The target is a bacterial protein annotated as containing a pyridoxamine 5'-phosphate oxidase N-terminal domain, and the sequence may cover only part of the protein.

Target sequence: MAPGWAWIEKELWCATYEATDKVAQLRKVPYAEYCFCNKDGLHVRIAGGCTISSDNADKLRLYEANAGLKDHIDDPALPEYVVIRLKPESIRLMNPPDLAYQNIKPE

Starting binder, a 115-residue nanobody: EVQLVESGGGLVQTGDSLRLSCAASGSNVDYLPVAWFRQAPGKQRELVARVSGSGSTYYADFAKVRFTISRDTAKQTVYLQMSSLRPEDTAVYYCAVDYDFPYYWGQGTQVTVSS

Folding the sequences together gives this model.
Amino acid sequence: MAPGWAWIEKELWCATYEATDKVAQLRKVPYAEYCFCNKDGLHVRIAGGCTISSDNADKLRLYEANAGLKDHIDDPALPEYVVIRLKPESIRLMNPPDLAYQNIKPE
Amino acid sequence: EVQLVESGGGLVQTGDSLRLSCAASGSNVDYLPVAWFRQAPGKQRELVARVSGSGSTYYADFAKVRFTISRDTAKQTVYLQMSSLRPEDTAVYYCAVDYDFPYYWGQGTQVTVSS
Repeated sequence: MAPGWAWIEKELWCATYEATDKVAQLRKVPYAEYCFCNKDGLHVRIAGGCTISSDNADKLRLYEANAGLKDHIDDPALPEYVVIRLKPESIRLMNPPDLAYQNIKPE
Repeated sequence: EVQLVESGGGLVQTGDSLRLSCAASGSNVDYLPVAWFRQAPGKQRELVARVSGSGSTYYADFAKVRFTISRDTAKQTVYLQMSSLRPEDTAVYYCAVDYDFPYYWGQGTQVTVSS
């Protein structure tokens, strides 16, 4: 799970660097699925269409919403810092005892 | 895969200068942030300096005057130039690349400053 995310206006916003292979792939096929896993083995997968924002207002908003970003990014205006904005289309939950994903409507 | 190799550490005397090198290899590492951290025995690892993918630099307060971070993209190497070294600078110095927010760490290089 990548640190540097937050829920903003019913979207999942994720910080990333322009130079990564992930961004190159998203610019070609703008769809992603993020997986979050706790230590008990619960998996949450959030999938949907994405946009990549270089807008400094978006970048600052995420930077202030996630304090951990300050450990990595010194100036939220740096051009290499960009924001992936994912609109959830599906949310799936799997608890290891259930051995099955459960669909949860995005809020 | 990202690979990092630090070098340049050693035993020096108070007041000496030393240049640490971090050779980095891997896809697109030239455009990713690279940082130097240090860890003294019994203490937490602390940031010394960072150079961003675009070349902007950041320094911890203790390093602002005496240390300089730089990047040579032609050699895929990041340097930490340390001057006016003091015994309290004694630590293992780690190079780290920020590949989308997990740092990938080198093995570290020991710097020991005697009085």

The site spans the target's N-terminus, a strand (A15 to Y17) and the residues following it up to K22, helical residues L69, D71 and H72, and loop residues between I73 and E80. Numbering is sequential along each chain, not by an antibody scheme. Every structure, and every gain, loss or tie, is computed rather than measured. Each trial mutates the working design, the best nanobody so far.

## Trial 1

The mutations are Y to V at position 31 (CDR1) and F to L at position 101 (CDR3). Y31 rests on target A19, while F101 nestles among target P3, A15, T16, Y17, L69, H72 and I73. The variant is predicted to bind less readily and is discarded. It has no reliable pose. Leucine may fill the largely hydrophobic pocket poorly, but neither mutation is isolated.

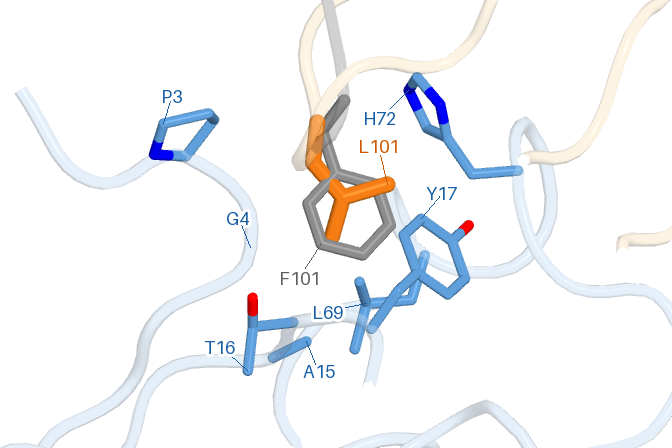
F to L at position 101 near target Y17, L69 and H72, with the old side chain gray, the new one orange and target residues blue. The close-ups each come from a single predicted structure, whose polar contacts are dashed; some don't hold up in repeat predictions, and the text doesn't count them.

## Trial 2

L to S at position 32 replaces a CDR1 side chain lying against target Y17. The modelled interaction is roughly preserved, and the working design stays. S32 makes no persistent contact, binder N28 shifts its hydrogen bond from target A19 to D21, and binder G53 loses its bond to target E80. The leucine contact appears dispensable.

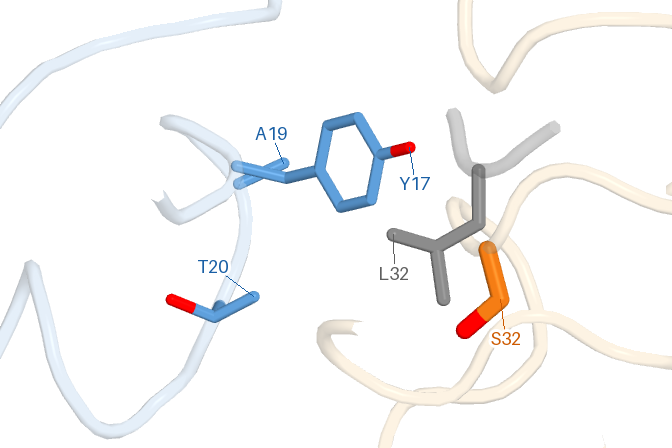
L to S at position 32, with target Y17, A19 and T20.

## Trial 3

N to S at position 28 accompanies G to T at position 53 (CDR2). N28 hydrogen-bonds to the backbone of target A19, and the G53 backbone to target E80. The working design is predicted to remain the better binder. The variant cannot be placed confidently; serine's shorter reach or threonine's bulk could be responsible.

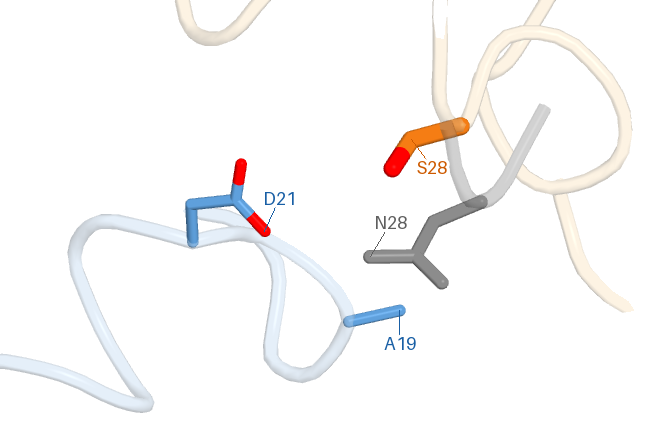
N to S at position 28, with target A19 and D21.

## Trial 4

G to H at position 53 alone alters the residue whose backbone bonds to target E80. Predicted affinity falls, and glycine is kept. No dependable pose emerges, possibly because this turn needs glycine's flexibility or lacks room for a side chain.

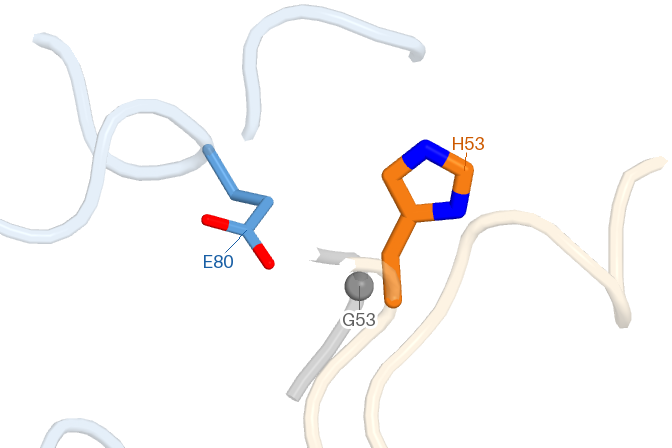
G to H at position 53, with target E80.

## Trial 5

Y to F at position 99 removes a hydroxyl from a CDR3 residue that only grazes target D21. The variant is predicted to bind far less readily and is dropped. Its pose is uncertain. The slight original contact does not explain this, although the hydroxyl might help organize the loop.

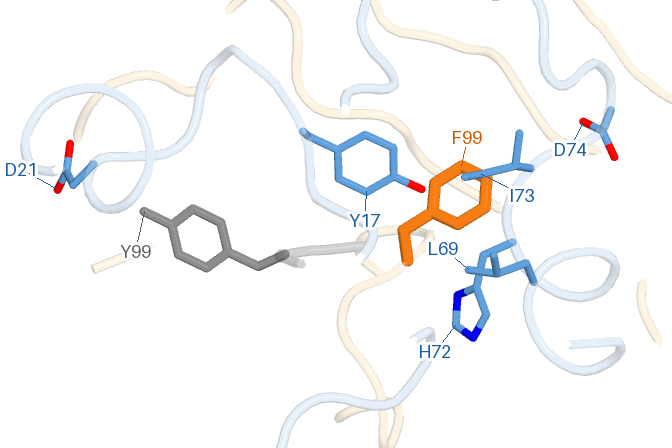
Y to F at position 99, overlaid on the earlier pose, with target Y17, D21 and H72.

## Trial 6

S to R at position 54 changes a CDR2 residue that touches target P79 and hydrogen-bonds to E80 through both backbone and side chain. The modelled interaction is strengthened, and this becomes the working design. R54 keeps the backbone bond, lies along E80 and forms a salt bridge with target E18. A long, positive side chain probably suits this acidic patch. Elsewhere, binder F101 gains a backbone bond to target H72 and binder N28 switches from target A19 to D21, while binder L32 and G53 loosen their contacts.

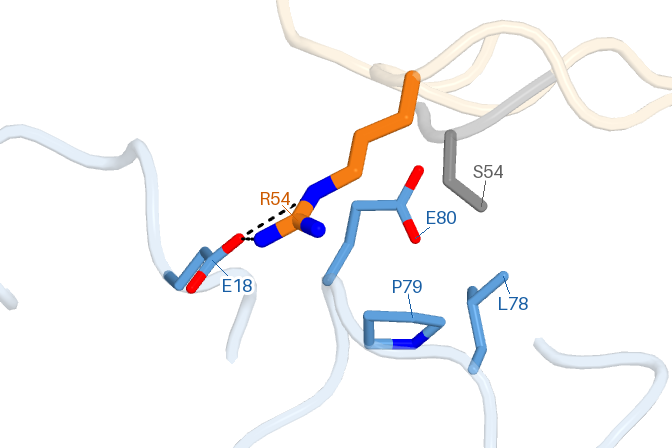
S to R at position 54, with target E18, P79 and E80.

## Trial 7

G to A at position 53 is paired with F to M at position 101. G53 now only brushes target E80, while F101 occupies the pocket by target Y17, L69 and H72. The working design is predicted to be much the better binder and is retained. The variant lacks a credible pose. Earlier losses on replacing G53 make alanine a suspect, though it is not tested alone.

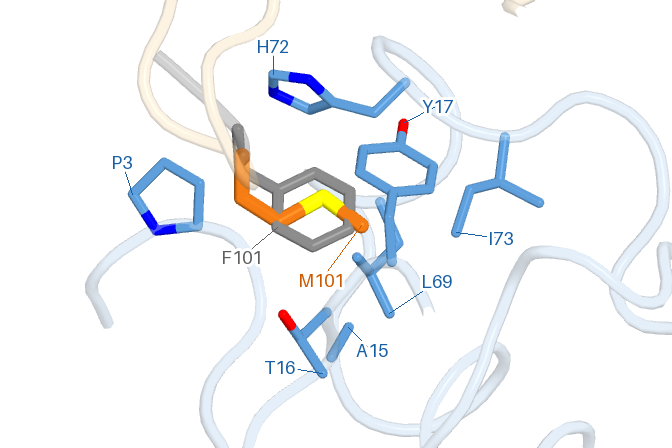
F to M at position 101, with target Y17, L69, H72 and I73.

## Trial 8

Y to V at position 31 is combined with F to M at position 101. Y31 now scarcely meets target A19, and F101 fills its pocket. Predicted affinity rises, and both mutations are carried forward. V31 sits against target A19 and T20. M101 retains most pocket contacts and the H72 backbone bond, trading target T16 for P3. Binder N28 settles against target T20 and bonds to the D21 backbone, and binder L32 regains target Y17. Compact valine may seat CDR1 more closely, and flexible methionine may adapt to the pocket, but their contributions cannot be separated.

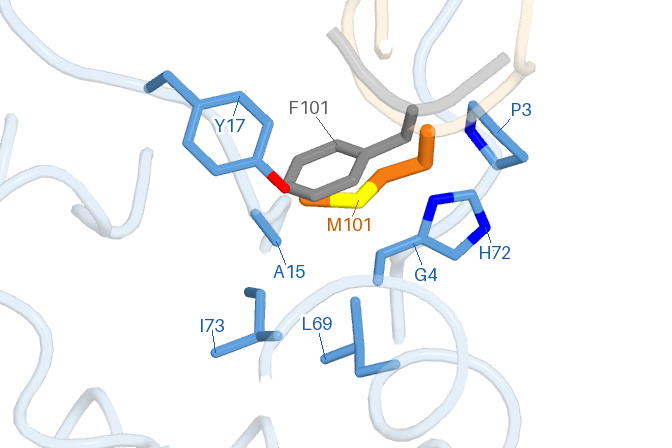
F to M at position 101, with target P3, Y17, L69 and H72.

## Trial 9

R to K at position 50 comes with Y to H at position 58. R50 hydrogen-bonds to the target D71 backbone, leans on H72 and forms a salt bridge with D74, which Y58 also touches. The variant is expected to bind far less readily and is set aside. No convincing pose is found, and either mutation could disturb the contacts around D74.

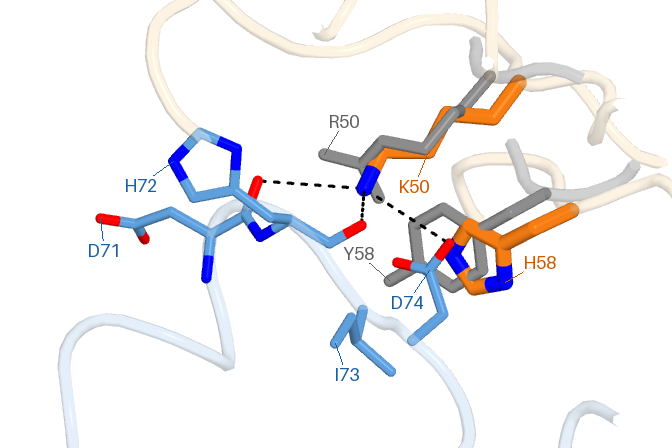
R to K at position 50 and Y to H at position 58, with target D71 to D74.

## Trial 10

R to K at position 50 is now made alone, at the residue linking target D71, H72 and D74. The modelled interaction is severely undermined, so arginine stays. The pose is again unreliable. Charge alone seems insufficient, probably because lysine cannot bridge several partners as arginine's flat guanidinium group does.

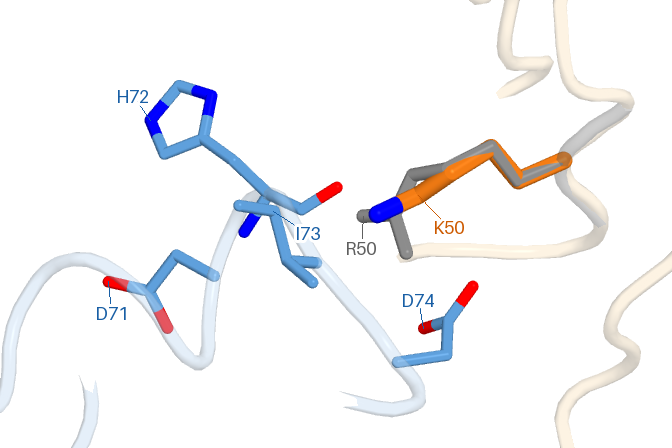
R to K at position 50, overlaid on the earlier pose, with target D71 to D74.

## Trial 11

S to N at position 52 joins Y to H at position 58. S52 touches target L78 and hydrogen-bonds to E80, and Y58 rests on target D74. The working design is predicted to bind much better and stands. The E80 and D74 contacts survive, but the L78 contact goes, as does the packing of binder D100 on target T16. These small differences do not readily explain so large a loss.

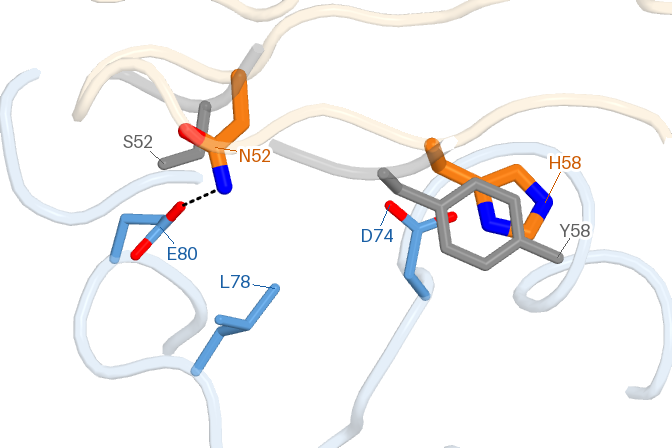
S to N at position 52 and Y to H at position 58, with target D74, L78 and E80.

## Trial 12

The mutations are V to I at position 31 and P to M at position 102. V31 contacts target A19 and T20, while P102 skims target P3 and H72. Predicted affinity stays about level, and neither is adopted. I31 keeps only A19, and M102 remains peripheral. Binder L32 leaves target Y17 as binder M101 gains target T16, so the changes may offset each other.

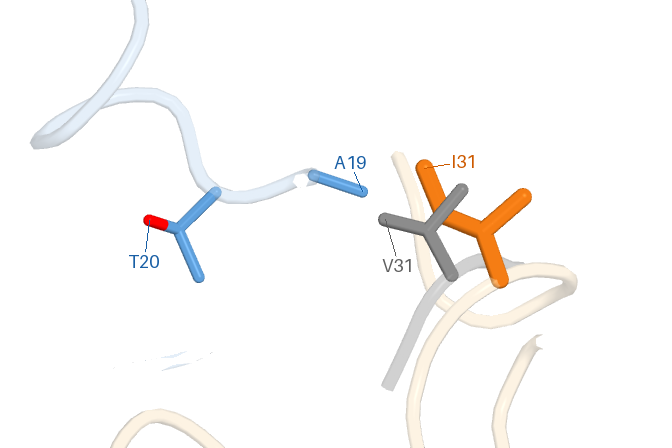
V to I at position 31, with target A19 and T20.

## Trial 13

D to T at position 98 replaces a CDR3 residue that touches and hydrogen-bonds to target Y17 and H72. The variant is predicted to bind far less readily and is not kept. It has no trustworthy pose. Threonine's single hydroxyl probably cannot bridge both rings as the carboxylate does.

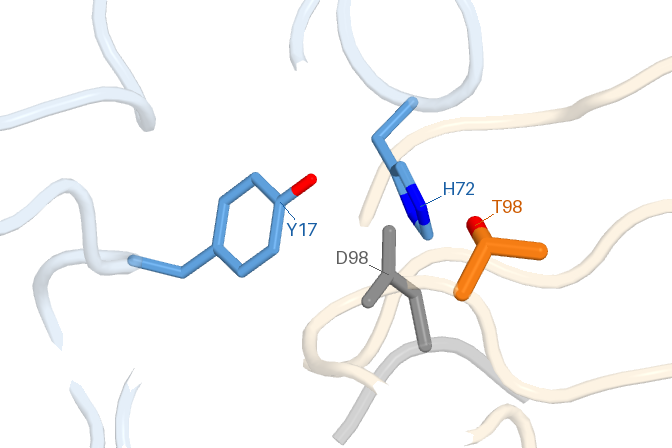
D to T at position 98, overlaid on the earlier pose, with target Y17 and H72.

## Trial 14

Y to F at position 103 alters a residue that lies against target H72 and hydrogen-bonds to the D71 backbone. The modelled interaction is greatly weakened, and tyrosine stays. The variant cannot be positioned reliably. Only the hydroxyl is removed, which suggests that its hydrogen bond matters.

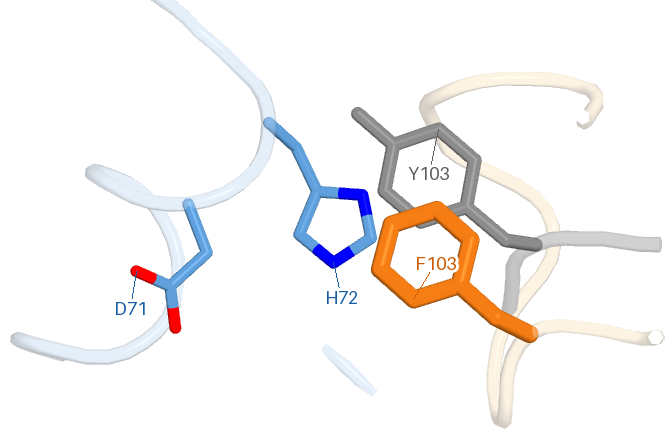
Y to F at position 103, overlaid on the earlier pose, with target D71 and H72.

## Trial 15

P to E at position 102 changes a residue in marginal contact with target P3 and H72. The variant is predicted to outperform the working design and replaces it. E102 only grazes target M1 and H72, but binder M101 gains target G4 and T16, while binder D100 stops packing on T16. The benefit may be indirect, although replacing proline with methionine, alongside another mutation, brought no gain.

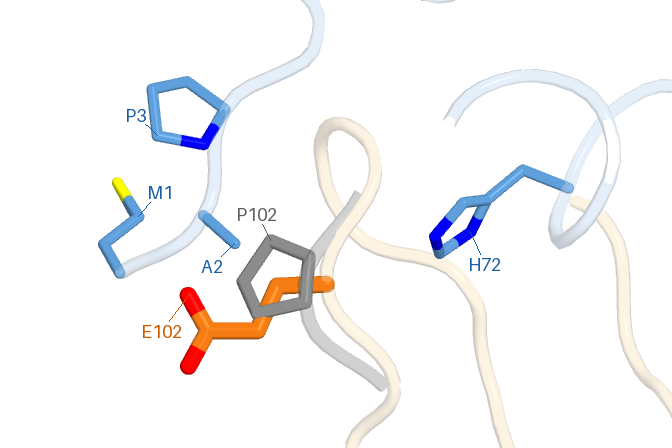
P to E at position 102, with target M1, A2, P3 and H72.

## Trial 16

G to R at position 55 adds a positive side chain at a CDR2 position that hardly reaches target E80. Predicted affinity stays about level, and the working design is unchanged. R55 is equally remote, so its charge apparently finds no partner.

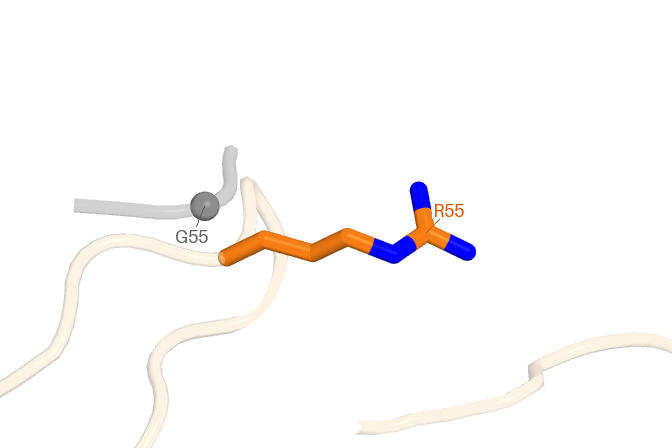
G to R at position 55, with no target residue close enough to draw.

## Trial 17

V to W at position 31 is made with E to H at position 102. V31 sits against target A19 and T20, and E102 brushes target M1 and H72. The variant is predicted to bind less readily and is discarded. W31 keeps only A19, H102 grazes H72, and binder N28 and L32 lose contacts with target T20, D21 and Y17. Tryptophan may crowd CDR1, though losing glutamate could also contribute.

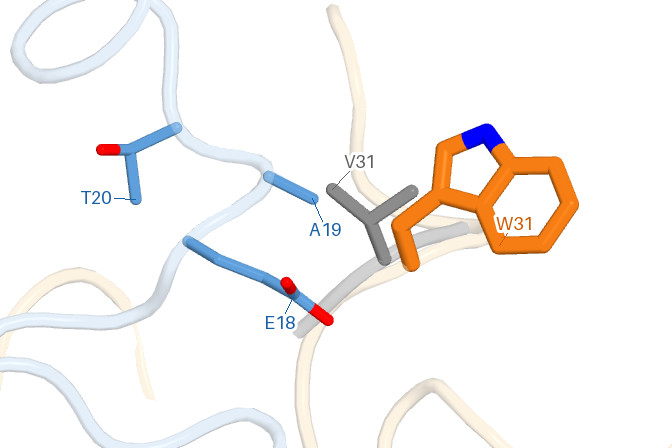
V to W at position 31, with target E18, A19 and T20.

## Final design

The best design comes from trial 15 and carries V31, R54, M101 and E102. It is predicted to bind far better than the starting nanobody, with a confidently modelled interface.

Final sequence: EVQLVESGGGLVQTGDSLRLSCAASGSNVDVLPVAWFRQAPGKQRELVARVSGRGSTYYADFAKVRFTISRDTAKQTVYLQMSSLRPEDTAVYYCAVDYDMEYYWGQGTQVTVSS

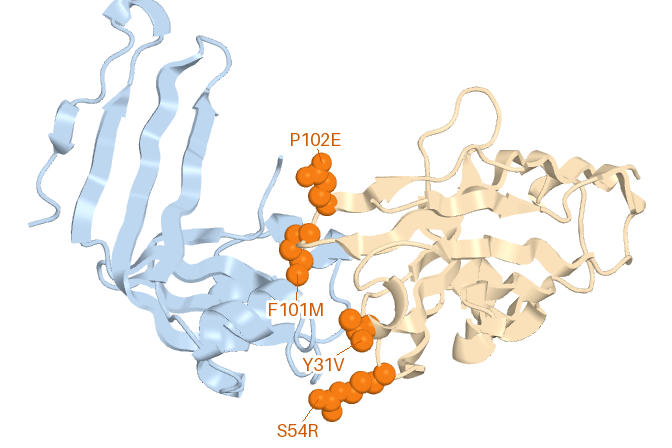
The final complex, with the target pale blue, the binder pale orange and the side chains that differ from the start as orange spheres.

The predictions favor a precise polar network around target H72. Binder R50 reaches target D71 and D74, binder D98 bridges target Y17 and H72, and the hydroxyl of binder Y103 meets the D71 backbone. Even conservative replacements at these positions are best avoided, as is removing the hydroxyl of binder Y99.

They also favor a hydrophobic side chain at position 101 for the pocket by target Y17, L69 and I73, arginine at 54 for target E18 and E80, and a compact residue at 31 against target A19 and T20. Methionine at 101 and valine at 31 are supported only as a pair. Glutamate is preferred at 102 despite little direct contact. Binder D100, never mutated, supplies a salt bridge to target K22. Glycine is best kept at 53, and S52 and Y58 are safer left alone, whereas positions 32 and 55 tolerate the changes tried without predicted benefit.